Designing a minibinder for a biotin carboxyl carrier protein

The target was the biotin carboxyl carrier protein subunit of acetyl-CoA carboxylase from Bacteroidota, possibly a single domain of it.

Target sequence: MATLGIGAGAGAVVPELKAPMPGMVLNLLVEPGQEVAKGDPVIVLEAMKMENVIKAPGDARVKALNVATGTAVEKGHLLITFEAR

The site combined a methionine-rich surface (Met21, Pro22, Gly23, Met24, Met48 and Met50) with the charges of Glu46, Lys49, Glu74 and Lys75, spread over strands and loops. The binder was a three-helix protein of 91 residues, initially without a reliably modelled position on the target.

Starting binder: SEEEERRRALRIFDRAFGEAFEEFARREPLDFETEEDLMRIFAEEMEDELSRIFEEALRRFPLPENELYRLYSRASKRYLSRAYRRLKRRR

Co-folded model of the target and the binder:
């Protein structure tokens, strides 16, 4: 368990979002500096010819977008870095 | 040539997806309605193998990653469309 996430839930900061599978980034739905809530759509990833909307894993502010549209990614590829709101 | 590398990559992907699908079909009773259902179930059940197929191709083929992914994606769709049609012919 992360030391910052005592009783972790919607208020805990997840520092990174990584690709759950190989795919192609179709759309970036957020920008650096944007605040997001858990469950907010952040990226659309094409995998196996299906669109997958990737959601924010917790309440946070977008620190950096580590991919661009048209970028192929493999599982575990860093997509977004987050910071505390 | 790059064209020869693309053709080789497609053939390798097609063979690898075929092998992965045969393993998948041996292990699971297949309960699907649409091609998309089959693709989703296959992707979920064989996630590790499918990821490995792409990762190894990145190391093996001197092609841009985006191009290699497009070949991977095309081969997977082509194979699964054929597999879907074959399975739906049963009554």
């Amino acid at each position: 368990m992360a030391t910052l996430g005592i009783g972790a839930g919607a208020g805990a900061v997840v520092p990174e979002l990584k690709a759950p599978m190989p795919g192609m980034v179709l759309n970036l739905l957020v920008e650096p500096g944007q605040e997001v809530a858990k469950g907010d759509p952040v990226i659309v990833l094409e995998a196996m010819k299906m669109e997958n909307v990737i959601k924010a894993p917790g309440d946070a502010r977008v620190k950096a977008l580590n991919v661009a549209t048209g970028t192929a990614v493999e599982k575990g590829h860093l997509l977004i870095t987050f910071e505390a709101r | 040539s790059e064209e020869e590398e693309r053709r080789r990559a497609l053939r390798i992907f097609d063979r690898a997806f075929g092998e992965a699908f045969e393993e998948f079909a041996r292990r699971e009773p297949l309960d699907f309605e649409t091609e998309e259902d089959l693709m989703r179930i296959f992707a979920e059940e064989m996630e590790d193998e499918l990821s490995r197929i792409f990762e190894e191709a990145l190391r093996r083929f001197p092609l841009p990653e985006n191009e290699l992914y497009r070949l991977y994606s095309r081969a997977s769709k082509r194979y699964l469309s054929r597999a879907y049609r074959r399975l739906k012919r049963r009554r």

All structures and binding effects here were model predictions, and experiments might show otherwise. Each trial made replacements in the best binder so far, called the parent.

Trial 1. F24V and S76F scored below the parent. They shrank a hydrophobic side chain in helix 1 and put an aromatic ring in place of a hydroxyl in helix 3. Neither design docked convincingly, so no contact could explain the difference.

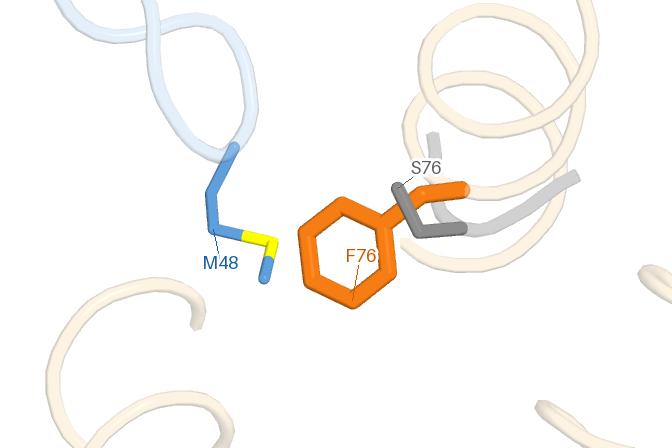
S76F is shown with target Met48, with the old side chain gray, the new one orange and target residues blue. Only one of the repeated predictions is pictured each time, with dashes for its possible hydrogen bonds; the text follows the consensus of the predictions, so the two can differ.

Trial 2. With Y69W and Y72F, predicted affinity decreased. Both helix 3 positions stayed aromatic but lost their hydroxyl groups, and the binder's placement remained uncertain.

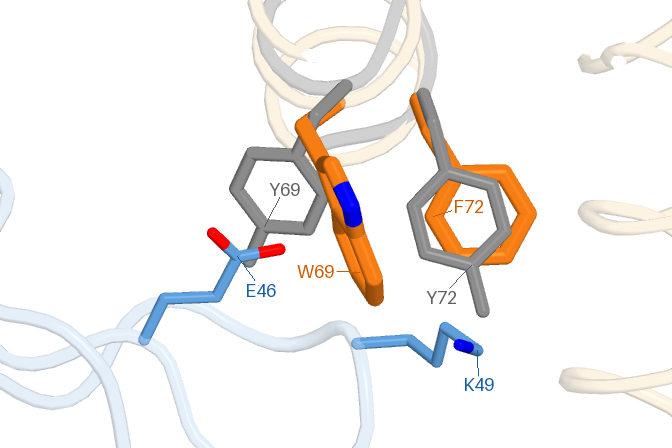
Y69W and Y72F are shown with target Glu46 and Lys49, the old binder overlaid on the new pose.

Trial 3. E47K and S76T also scored below the parent. Neither reversing a charge in helix 2 nor adding a methyl group in helix 3 came with a dependable binding mode.

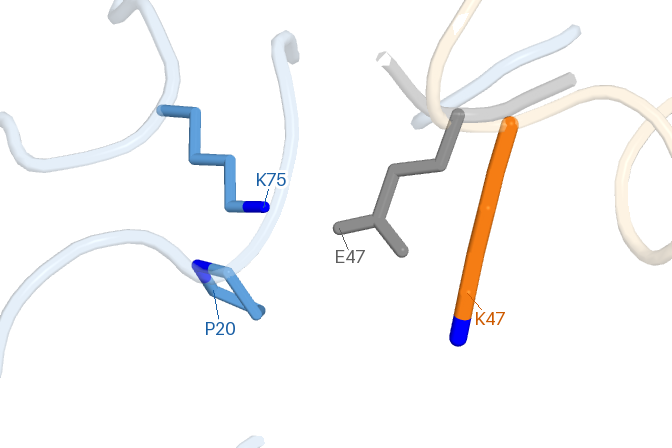
E47K is shown with target Pro20 and Lys75.

Trial 4. Predicted affinity decreased with F54G and L58F. These moved an aromatic ring one turn along helix 2 and left a glycine, which generally destabilizes helices. The interface was still undefined.

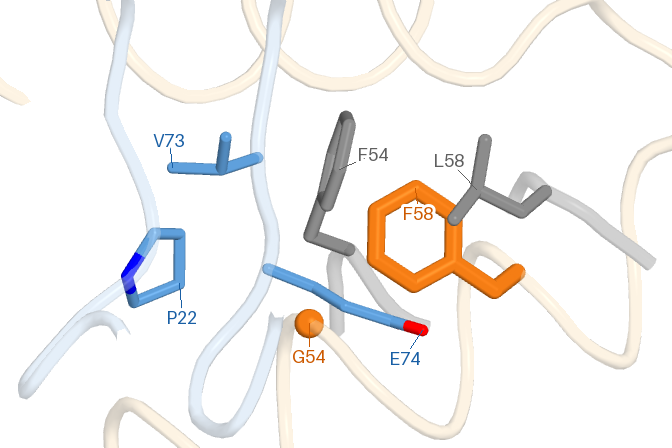
F54G and L58F are shown with target Pro22, Val73 and Glu74.

Trial 5. S76H and L80E gave a design that scored below the parent. Helix 3 received an imidazole ring and traded a hydrophobic group for an acid, but there were no trustworthy contacts to interpret.

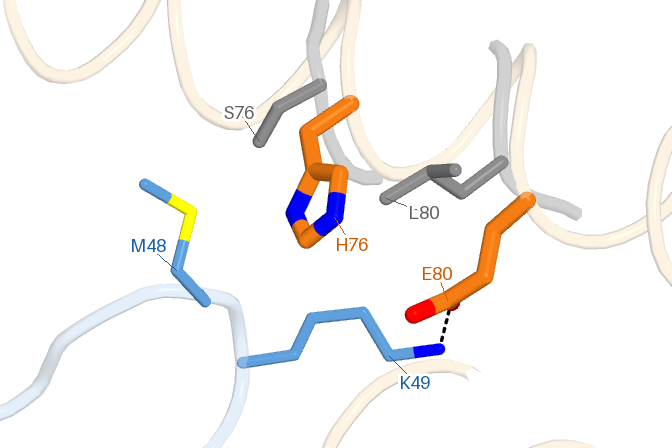
S76H and L80E are shown with target Met48 and Lys49.

Trial 6. After R40N and A43G, predicted affinity decreased. Both put poorer helix formers into helix 2, a possible cost, although the unresolved docking left the cause open. The starting design remained the parent.

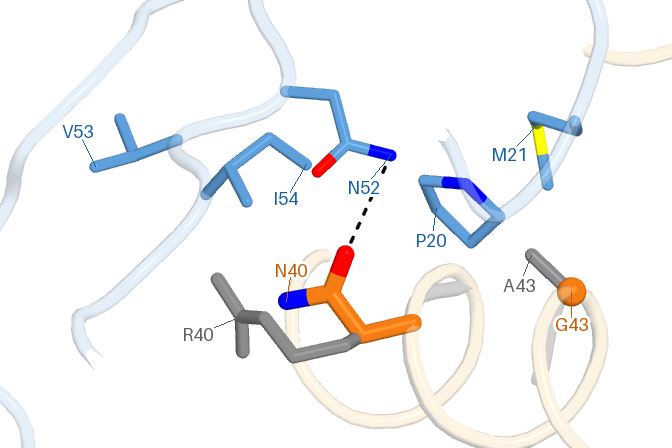
R40N and A43G are shown with target Pro20, Met21, Asn52, Val53 and Ile54, the old binder overlaid on the new pose.

Trial 7. E65P and S81R scored above the parent and were kept. The binder now settled on the site, yet its Pro65 only grazed target Ala72, and its Arg81 had no lasting partner. Proline suits the beginning of a helix and may have helped organize helix 3, but neither replacement was tested alone.

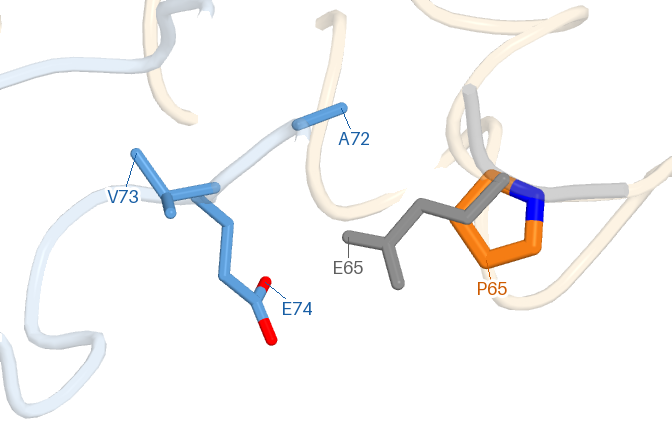
E65P is shown with target Ala72, Val73 and Glu74.

Trial 8. Predicted affinity decreased sharply with S51G and S73E, and the docking became unreliable. In the parent, Ser51 of helix 2 had rested against target Pro22 and Lys75, while Ser73 of helix 3 had hydrogen-bonded to target Glu46. Glycine removed the first side chain, and glutamate probably turned the second interaction into a repulsion.

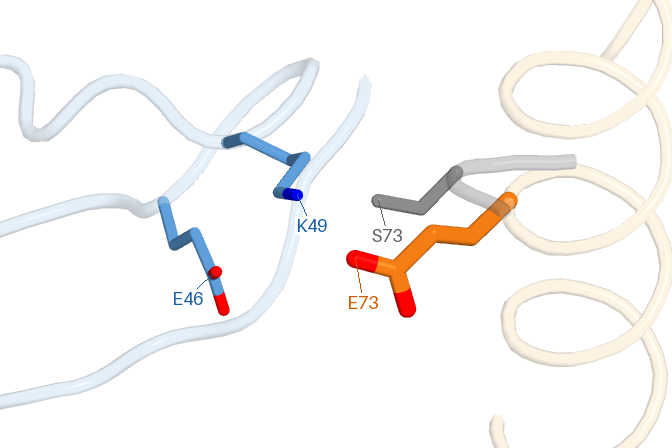
S73E is shown with target Glu46 and Lys49.

Trial 9. A43M and L50I, both in helix 2, increased predicted affinity and were carried forward. Binder Ala43 had reached only target Met48, whereas methionine spanned Met21, Met48 and Met50. Binder Ile50 lay against target Met48, as leucine had. The binder's Phe17 and Met39 also gained contact with target Met48, and its Tyr72 with target Pro22. A long, flexible, nonpolar side chain plausibly suited the methionine cluster, though isoleucine may have contributed.

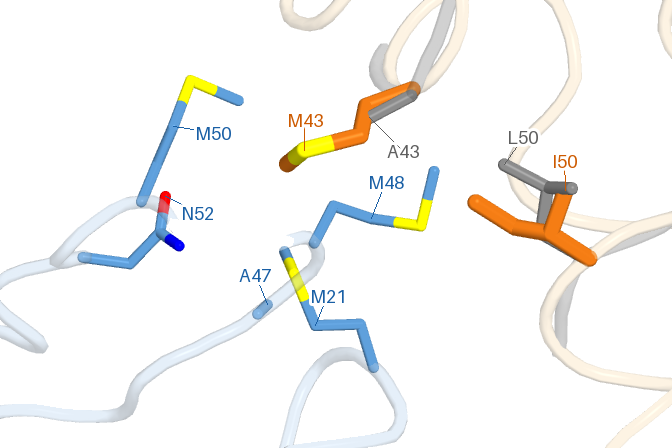
A43M and L50I are shown with target Met21, Ala47, Met48, Met50 and Asn52.

Trial 10. R40L and S73E scored far below the parent. Binder Leu40 preserved arginine's contact with target Met50. Binder Ser73 had only brushed target Glu46 and Lys49; glutamate pressed against the lysine but brought its negative charge close to Glu46. The binder's Ile50 also left target Met48. Both designs containing S73E had thus fared badly, consistent with repulsion, although each carried another replacement.

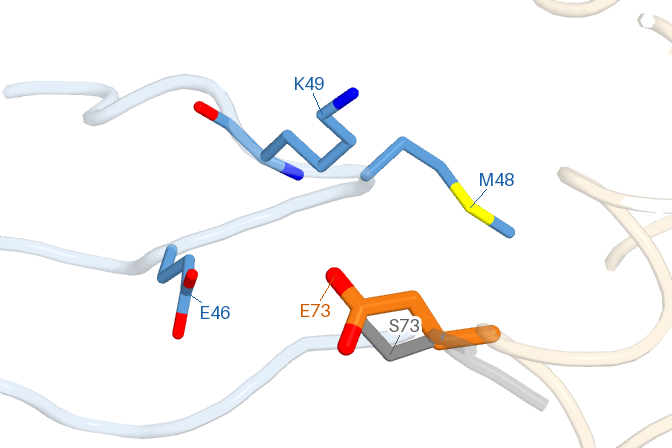
S73E is shown with target Glu46, Met48 and Lys49.

Trial 11. With M43A and P62G, predicted affinity decreased steeply and the binder lost its defined position. Alanine gave up the reach across target Met21, Met48 and Met50. An earlier parent had docked with Ala43, however, so loosening the binder's loop with glycine may also have mattered, even though Pro62 had no regular target contact.

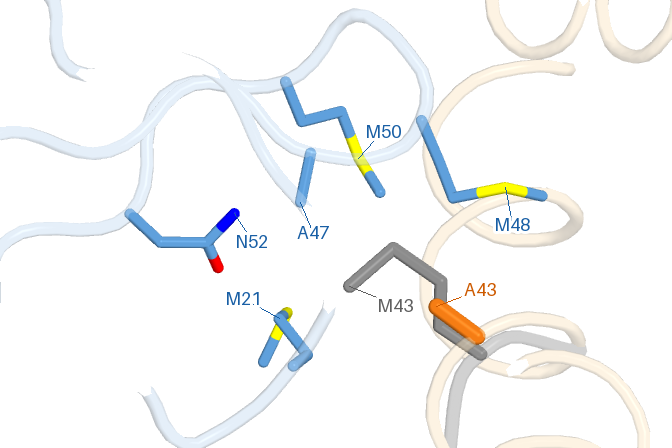
M43A is shown with target Met21, Ala47, Met48, Met50 and Asn52, the variant overlaid on the parent's pose.

Trial 12. R40V and Y69M scored below the parent. Binder Tyr69 had covered target Gly23, Met24 and Ala72 and hydrogen-bonded to both the backbone and side chain of Glu46. Methionine kept that packing and added target Pro22, but formed neither hydrogen bond. Meanwhile the binder's short Val40 scarcely reached target Met50, and its Met43 lost that contact. Either the missing polar anchor or the thinner packing could have been responsible.

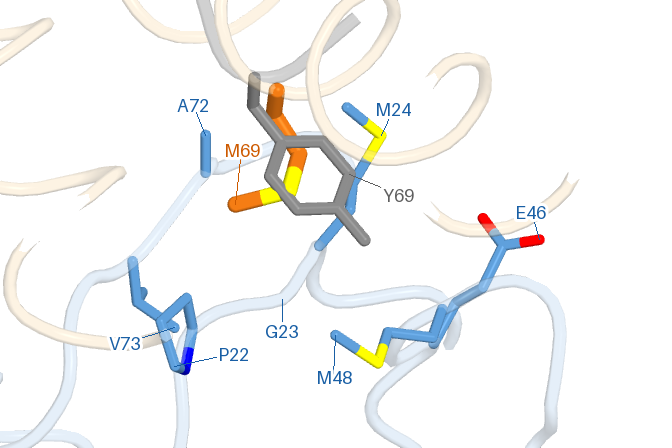
Y69M is shown with target Pro22, Gly23, Met24, Glu46, Met48, Ala72 and Val73.

Trial 13. E44D, E55R and K77E increased predicted affinity, and all three were retained. In helix 2, Glu55 had sat near the like charge of target Glu74, and arginine formed a salt bridge there. In helix 3, Lys77 had lain against target Lys49, and glutamate added a salt bridge to that contact. Binder position 44 stayed clear of the target. Better charge matching was the likely benefit, apparently outweighing the lost contact between binder Ile50 and target Met48.

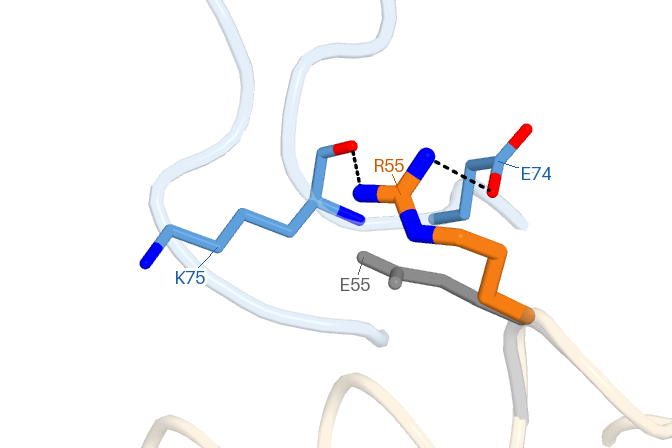
E55R is shown with target Glu74 and Lys75.

Trial 14. R55L and E77D scored below the parent. The binder's Leu55 still touched target Glu74, and its Asp77 target Lys49, but both salt bridges were gone. Leucine had no charge to offer, and aspartate, one methylene shorter than glutamate, presumably could not place its charge as well.

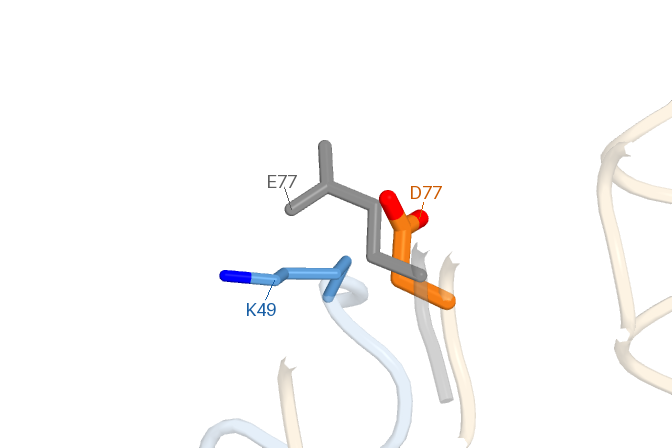
E77D is shown with target Lys49.

Trial 15. F17L, S51D and F54L brought a large decrease in predicted affinity, and no credible binding mode remained. In the parent, Phe17 of helix 1 had contacted target Met48, Ser51 had met target Pro22 and Lys75, and Phe54 had covered target Pro22 and Glu74. Losing two rings and placing a charge beside proline could each have disrupted the fit.

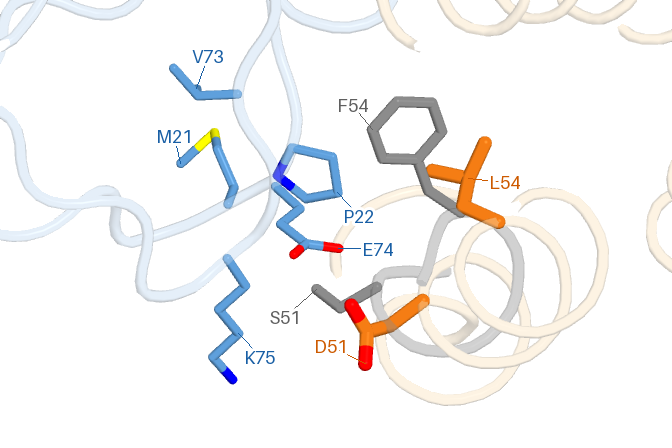
S51D and F54L are shown with target Met21, Pro22, Val73, Glu74 and Lys75.

Trial 16. L58R and E77K scored far below the parent. Binder Arg58 kept leucine's contact with target Glu74 and added a salt bridge, and binder Asn66 gained contact with target Met24. Restoring lysine at binder position 77, however, broke the salt bridge to target Lys49. That loss fitted trials 13 and 14, but replacing a hydrophobic leucine may also have been costly.

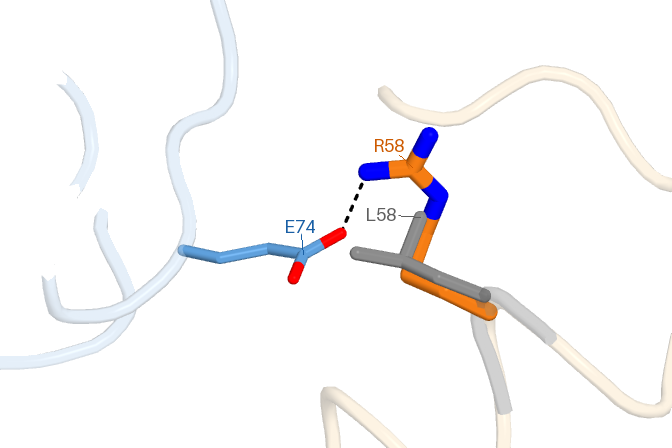
L58R is shown with target Glu74.

Trial 17. Predicted affinity increased with D48Y and Y79Q, and both were kept. Binder Asp48 in helix 2 had formed a salt bridge with target Lys75, whereas tyrosine made no persistent contact. Position 79 in helix 3 had no target partner before or after. The binder's Ile50 and Tyr72 gained contact with target Met48, hinting at a better seating, but the replaced residues' own contacts did not explain the gain.

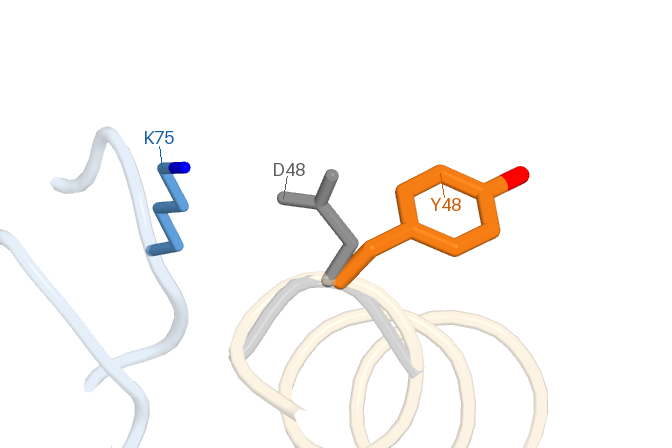
D48Y is shown with target Lys75.

The design from trial 17 was the best overall, scoring far above the start with a confidently predicted interface. It carried A43M, E44D, D48Y, L50I, E55R, E65P, K77E, Y79Q and S81R.

Final binder: SEEEERRRALRIFDRAFGEAFEEFARREPLDFETEEDLMRIFMDEMEYEISRIFREALRRFPLPPNELYRLYSRASERQLRRAYRRLKRRR

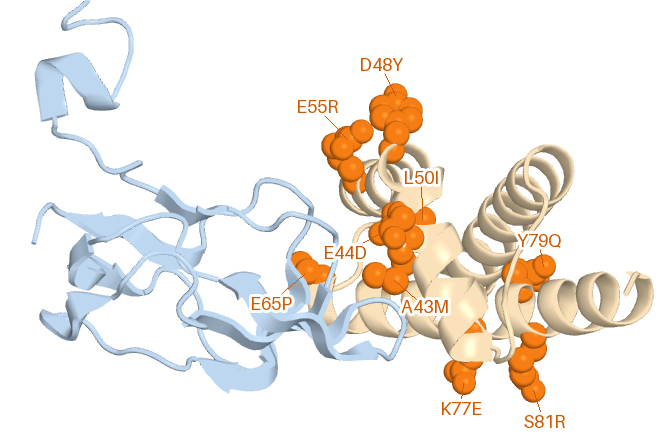
The whole final complex is shown with the target pale blue, the binder pale orange and side chains differing from the start as orange spheres.

The predictions favored a largely nonpolar cover for the target's methionines. Target Met48 was the hub, contacted by the binder's Phe17, Met39, Met43, Ile50, Tyr72 and Ser76. A long hydrophobic side chain at binder position 43 also reached target Met21 and Met50, with binder Arg40 helping to cover the latter. Nearby, the binder's Phe54 lay on target Pro22 and Glu74, and its Leu58 on Glu74. Binder Tyr69 combined a ring over target Gly23, Met24 and Ala72 with hydrogen bonds to Glu46, while binder Asn66 bonded to the target backbone at Gly70 and Ala72.

Around this core, the predictions favored complementary charges: binder Glu47 paired with target Lys75, Arg55 near target Glu74, and Glu77 against target Lys49, although the last two salt bridges were not evident in the final model. Serine was preferred at binder positions 51 and 73, and proline at 62 and 65. The features to avoid, all inferred from combined replacements, were an acid facing target Glu46 or Glu74, a lysine facing target Lys49, glycine in helix 2, and smaller side chains at the binder's main packing positions.